User: An arginine on a helix, next to a loop bearing two consecutive tyrosines, marks this site on a gammaproteobacterial protein-tyrosine-phosphatase. The partner is a 93-residue minibinder.

Target: MKLLFVCLGNICRSPSAEAIYRSAFQSEGVTLDSAGTGSWHIGKAPDSRMLATLASHGVDASDLRARQFTAADFVQHDLIIVMDEQNRRDVERLRPAGDHTPVRLLLSYSNEYSGDVIDPYYEAQDGFELCFAQIQSGCSGLWEQIKQ

Starting binder: RKRKRRIKFAIDLKDEEYGAGLTMMINEEGEVEYDVFSANDELVEEVEEIMDELIEEIDFSEDSAEEVAEKIKEALEENGVEVERIDARENGV

Predicted starting complex, target first:
Amino acid sequence: MKLLFVCLGNICRSPSAEAIYRSAFQSEGVTLDSAGTGSWHIGKAPDSRMLATLASHGVDASDLRARQFTAADFVQHDLIIVMDEQNRRDVERLRPAGDHTPVRLLLSYSNEYSGDVIDPYYEAQDGFELCFAQIQSGCSGLWEQIKQ
Amino acid sequence: RKRKRRIKFAIDLKDEEYGAGLTMMINEEGEVEYDVFSANDELVEEVEEIMDELIEEIDFSEDSAEEVAEKIKEALEENGVEVERIDARENGV
């Protein structure tokens, strides 16, 4: 199964989801990637505040680099996981004709949180910790569903 | 009388090992709060000293978001803390 995590910039939320999933939930036959719907950060490492937050939880994302989400991603992946409703709309705009690849909100898999993963970009530490907790919860539920 | 403004800064710092950054906010009352993000406790203490000194010495009430960002960057870099990226958002535009 090929999972793709998508947010706006691919420097906070979606690389965190990729890193958290590979650290705690990685299983045989699952490949992981992340991308952004915006182009501002292509080629950059995750946001340093997010890297510090992840590291405080034992998660290393320092090897990840931001890339642009494209229509080819629908063909190349089995499931696309978005962080918020705007991400969903932006991703859906690029869907090729006849493509049926599922696009799902991460928190649709959470039993603790619903709706959108907070965008932590202009937030204090508690916003980054909430972002981490939401992503971890969504990834845990996603893993439970996939491992069946 | 005085118009109210709220400015938030997202600041990415260079740290070879752990990632480092800070968030700063100037609230509607002109009060400044910030959080430092790093697993490197020495860097946290260093940045906190720089930021506390900056906040005590400079009145930001008349500065644009751009001018505040430049002052933050200058204070950090003059003390050997490299800034990778600084973005600002001001309430009301």

How do they meet?

Model: All structures and outcomes here are computed, with each change judged from a predicted complex rather than an experiment. The binder lays four strands against the target's D47 to R49, Y121 to Q125 and F128. Each candidate changes the template, the best binder so far.

User: What do A20M and G21N do?

Model: They are predicted to impair binding severely, leaving no reliable pose. The binder's loop residue A20 and strand 2 residue G21 both graze target S48, so larger side chains may lack room.

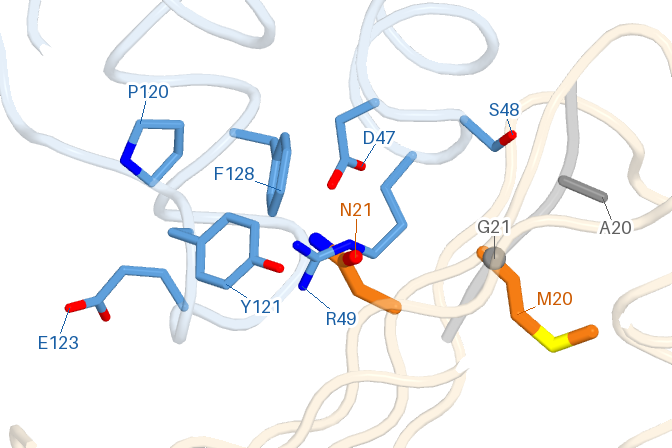
A20M and G21N overlaid on the template's pose near target S48 and R49, with old side chains gray, new ones orange and target residues blue. In every panel, a dashed line is a polar contact in that particular model; the text follows the consensus of the predictions, so the two can differ.

User: What about T23Y with R89M?

Model: This is a better predicted binder and becomes the template. On strand 2, tyrosine gives up threonine's hydrogen bonds to target R49 and the E123 backbone, but adds target Y122 to its packing against E123 and A124. On strand 4, methionine rests on Y122 as arginine did. The binder's Y18 and A20 also gain hydrogen bonds to target A52 and S48. Broader packing may help, though neither change is tested alone.

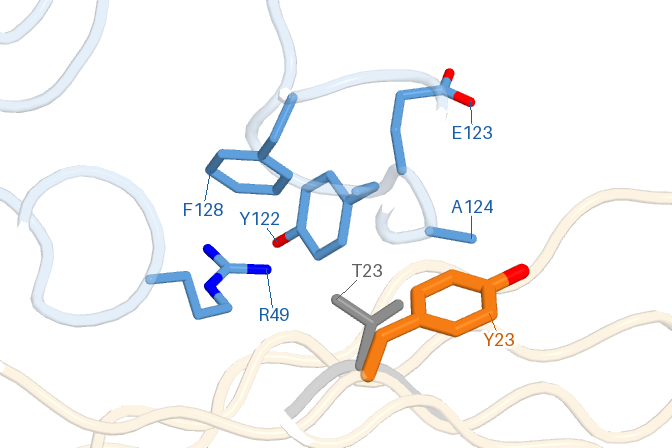
T23Y beside target R49, Y122, E123 and A124.

User: And K8N with I11V?

Model: The candidate comes out far behind in the prediction. Both changes lie on strand 1. Lysine lies against target Y122, which the shorter asparagine hardly reaches, while valine skims target R49 as isoleucine does. Lost cover on the tyrosine is a plausible cause.

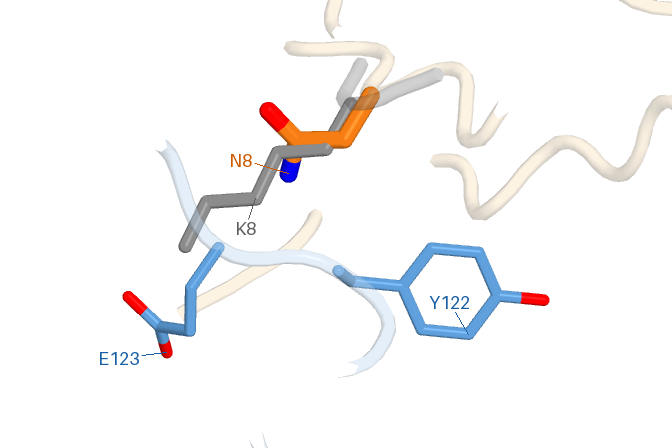
K8N near target Y122 and E123.

User: How do L22E and Y23M fare?

Model: They give a much poorer predicted binder, with no dependable placement. On strand 2, a leucine that only brushes target R49 becomes charged, and the ring against target Y122 to A124 disappears. Either could be responsible.

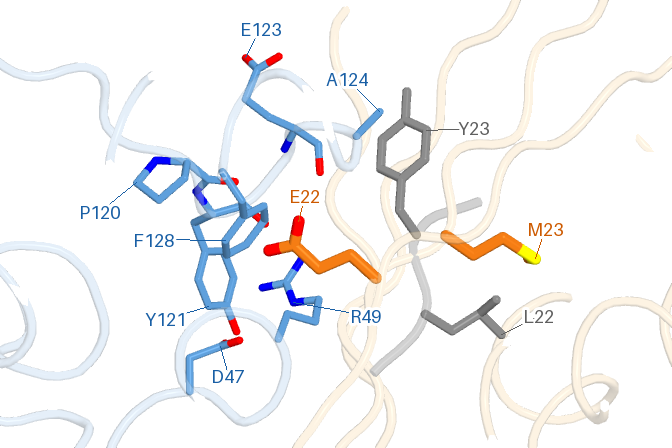
L22E and Y23M overlaid on the template's pose near target R49, E123 and A124.

User: What happens with A10K and M89H?

Model: Predicted binding suffers badly, and the pose becomes uncertain. The binder's A10, on strand 1, sits against target Y121 and Y122, where lysine may be too long. Histidine also replaces the flexible methionine on Y122.

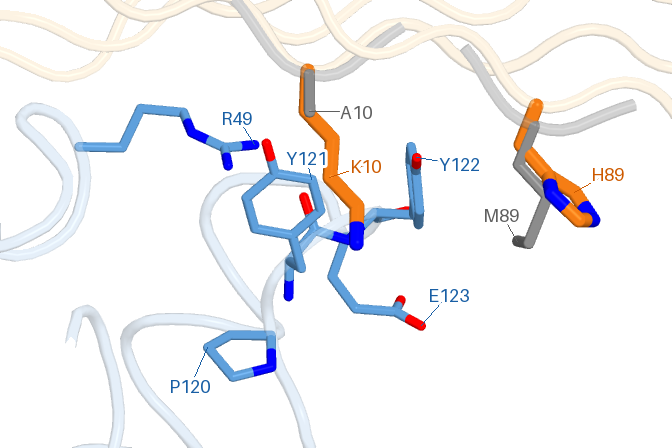
A10K and M89H overlaid on the template's pose by target Y121 and Y122.

User: What about I11L and A20K?

Model: This pair falls far behind in the prediction, without a settled pose. The binder's I11 hardly meets target R49, but A20 hydrogen-bonds to target S48 through its backbone. Lysine might disturb that close approach.

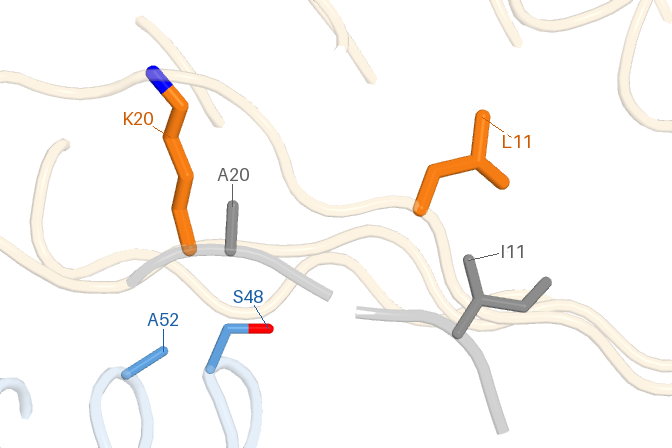
I11L and A20K with target S48 and A52.

User: And F37Y with R85Q?

Model: They are predicted to impair binding greatly, and no trustworthy complex emerges. The binder's F37, on strand 3, nestles against target R49, Q125 and F128, where a hydroxyl may fit poorly. Glutamine on strand 4 lacks the charge behind R85's salt bridge to target D47.

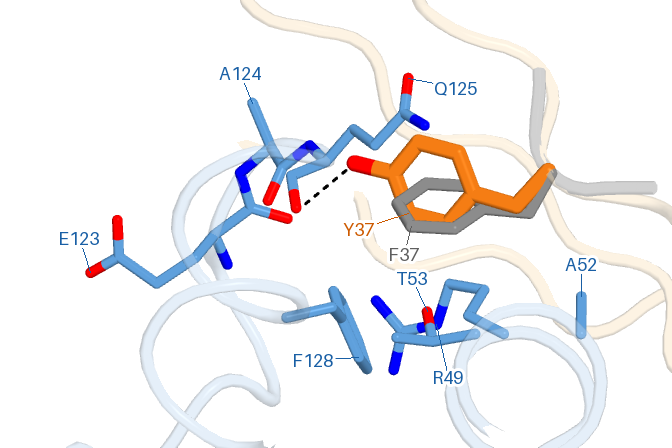
F37Y among target R49, Q125 and F128.

User: How about F37H with R85K?

Model: It is a far poorer predicted binder, also lacking a reliable pose. Histidine offers target F128 a smaller, more polar ring. Lysine keeps the charge but may not bridge target D47 and Y121 as arginine does.

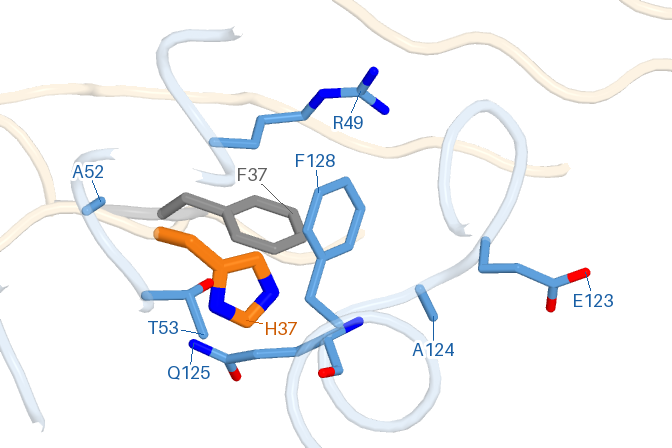
F37H overlaid on the template's pose near target R49, Q125 and F128.

User: What do A10L and D12H do?

Model: They come out far behind in the prediction, with the binder's position unresolved. On strand 1, leucine may crowd the target's tyrosines, while histidine replaces an aspartate hydrogen-bonded to target S48.

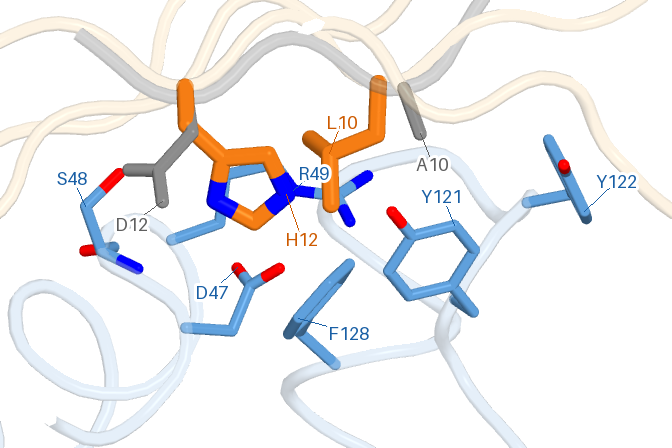
A10L and D12H overlaid on the template's pose near target S48, Y121 and Y122.

User: And R85E with A88Q?

Model: Predicted binding is heavily impaired, and no firm pose remains. Glutamate could repel target D47, arginine's former partner. The binder's A88, also on strand 4, only grazes target Y122, so its role is unclear.

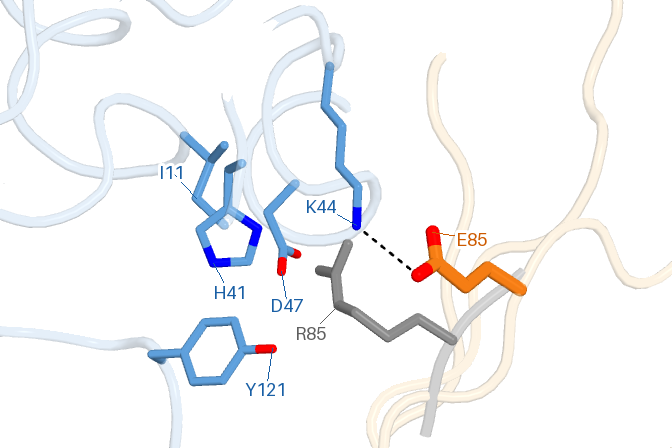
R85E near target K44, D47 and Y121.

User: What about K8R and A20I?

Model: The result is a much poorer predicted binder that finds no convincing placement. Arginine keeps lysine's charge but changes the shape offered to target Y122. Isoleucine adds branched bulk where the binder's loop meets target S48.

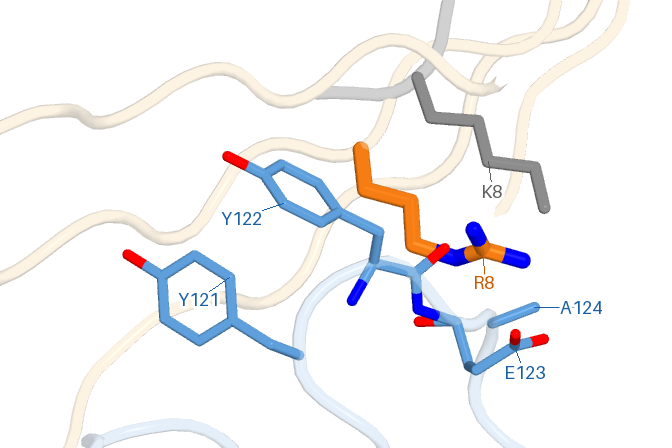
K8R overlaid on the template's pose near target Y122 and E123.

User: How do L22I and Y23S fare?

Model: They come out ahead in the prediction and are carried forward. Serine sheds tyrosine's packing but restores the hydrogen bonds threonine made to target R49 and the E123 backbone, so a small hydroxyl seems to suit this spot. Isoleucine skims R49 just as leucine did, though it may contribute. The binder's Y18 loses its backbone bond to target A52.

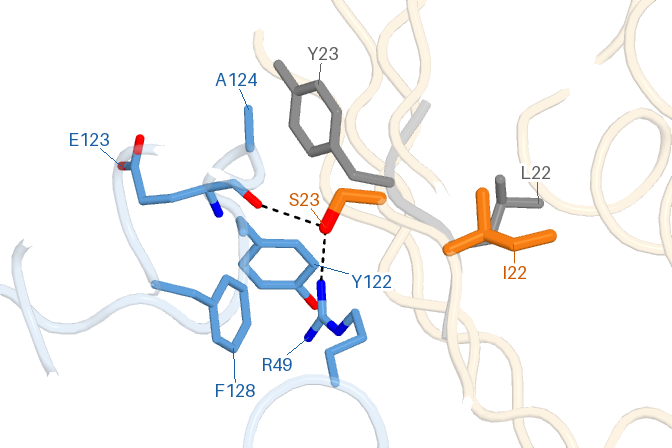
L22I and Y23S near target R49 and E123.

User: And G21S with F37Y?

Model: The candidate drops far behind in the prediction, with no secure pose. Serine adds a side chain where glycine passes target S48 and R49, and tyrosine brings a polar tip toward target F128. Either might spoil the fit.

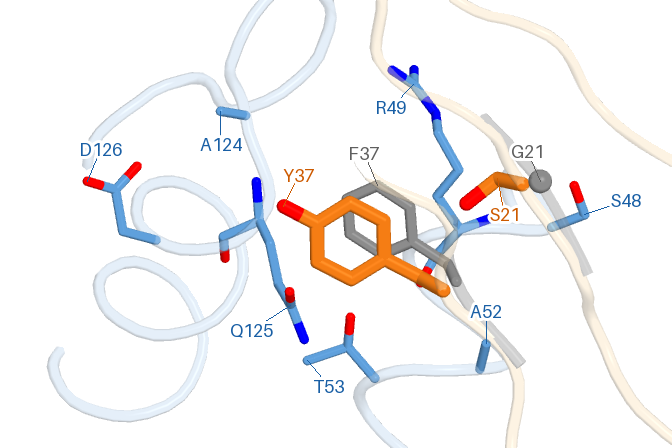
G21S and F37Y overlaid on the template's pose near target S48, R49 and Q125.

User: What happens with A10G and S23N?

Model: They are predicted to impair binding sharply, leaving the arrangement in doubt. Glycine removes the methyl against the target's tyrosines and may loosen the strand. Asparagine may not reproduce serine's bonds to target R49 and E123.

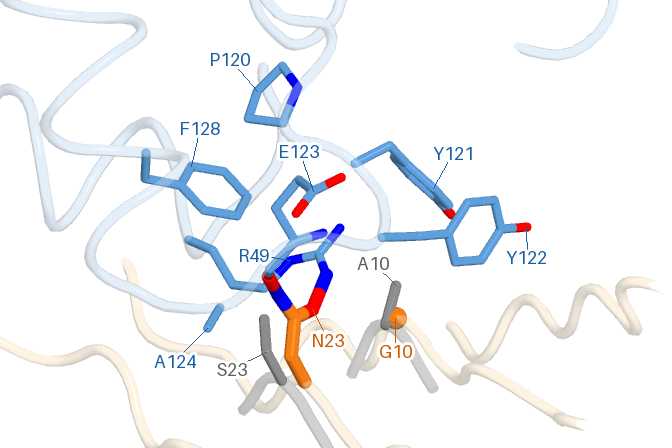
A10G and S23N with target R49, Y121, Y122 and E123.

User: What about A39V and A69G?

Model: They are predicted to improve binding, and both enter the template. In a binder loop, valine reaches target A55 and S56, where alanine had no steady contact. Position 69, in helix 2, has no lasting target contact either way, so valine's packing is the likelier, though unisolated, cause. The binder's Y18 and A20 now bond backbone to backbone with target A52 and S48, while the earlier bonds from D12 and A20 to S48 go.

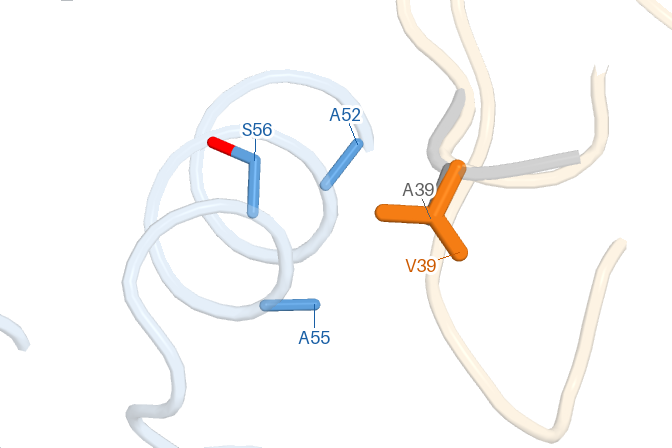
A39V beside target A52, A55 and S56.

User: And F9D with F37Y?

Model: This is a far poorer predicted binder. Tyrosine still lies against target R49 and F128 and hydrogen-bonds to the Q125 backbone. On strand 1, F9 hardly touches the target and aspartate makes no steady contact, so that change may disturb the binder's own fold. Despite some gains elsewhere, the binder loses A10's packing on target Y122, A20's bond to S48 and R85's salt bridge.

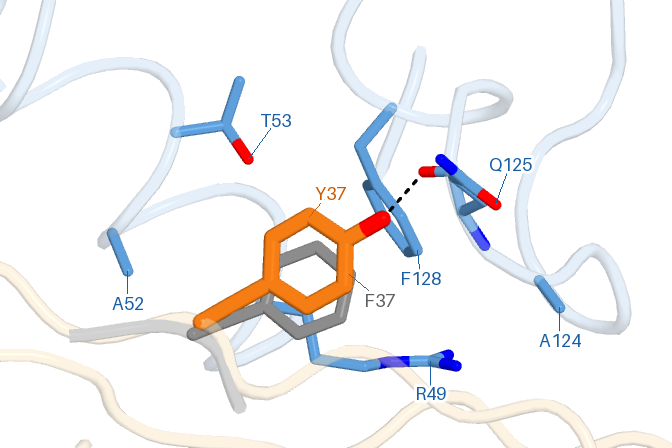
F37Y among target R49, Q125 and F128.

User: How do G19E and D87N fare?

Model: They land far behind in the prediction, without a credible pose. The loop glycine passes target S48, L51 and A52, where glutamate may not fit. Asparagine removes the charge from the binder's D87, which lies on strand 4 against both target tyrosines and hydrogen-bonds to Y121.

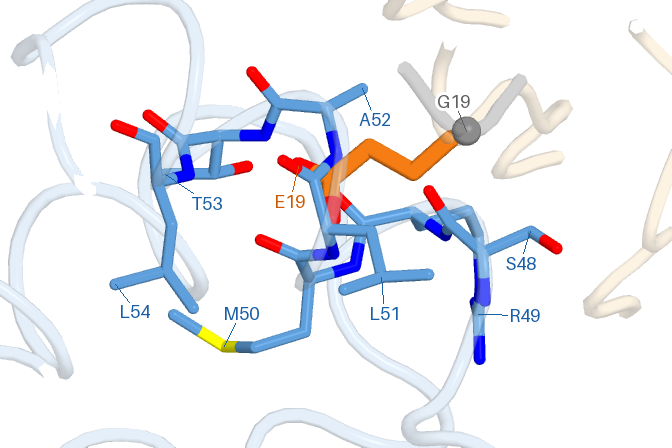
G19E overlaid on the template's pose near target S48, L51 and A52.

User: What about D12E with D87F?

Model: Predicted binding is about unchanged, so the template stays. Glutamate remains near the like-charged target D47, but now packs against it and bonds to the S48 backbone. Phenylalanine keeps packing on target Y121, losing the hydrogen bond and the Y122 contact. The binder's R85 also loses its bonds to D47 and Y121. Gains and losses may cancel, and these polar links appear dispensable here.

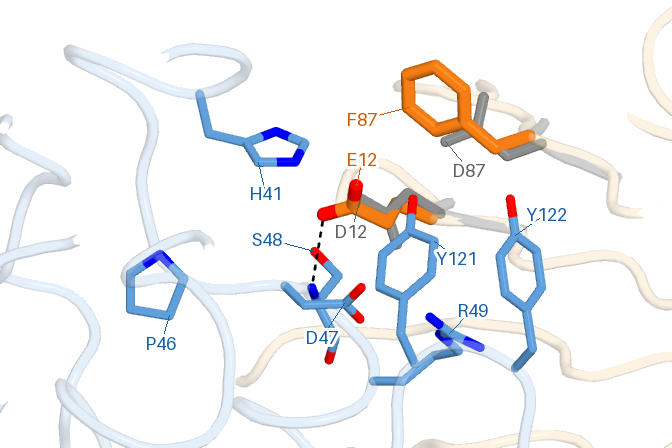
D12E and D87F near target D47, S48, Y121 and Y122.

User: Which design is best overall, and what does this target want?

Model: The best carries L22I, T23S, A39V, A69G and R89M. It is a far better predicted binder than the start, with a confidently modelled interface.

Final binder: RKRKRRIKFAIDLKDEEYGAGISMMINEEGEVEYDVFSVNDELVEEVEEIMDELIEEIDFSEDSAEEVGEKIKEALEENGVEVERIDAMENGV

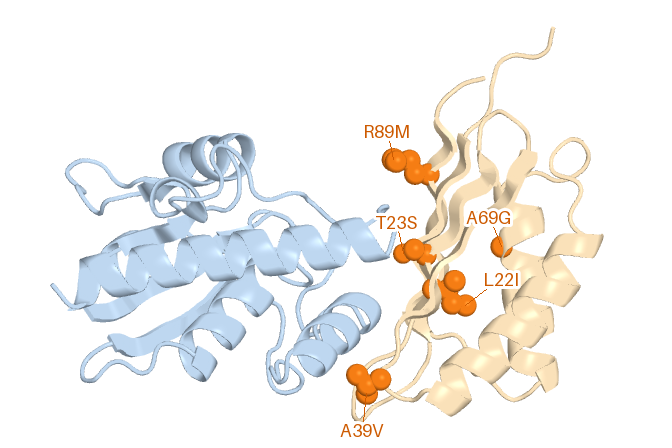
The final complex, with the target pale blue, the binder pale orange and changed side chains as orange spheres.

The predictions favor covering target Y121 and Y122 with the binder's long K8, small A10 and flexible M89. They favor a small hydroxyl at binder position 23 for target R49 and E123, although tyrosine is also accommodated. Phenylalanine at 37 suits the patch formed by target R49, Q125 and F128, with binder D35 bonding to the Q125 backbone, and valine at 39 extends the contact to target A55 and S56. Arginine is the preferred residue at 85, facing target D47, while positions 12 and 87 allow some variation.

The predictions argue against enlarging binder positions 19 to 21, resizing A10, making the ring at 37 more polar, or putting acids in place of the hydrophobic residues at 9 and 22. Because changes come in pairs, each preference remains an inference.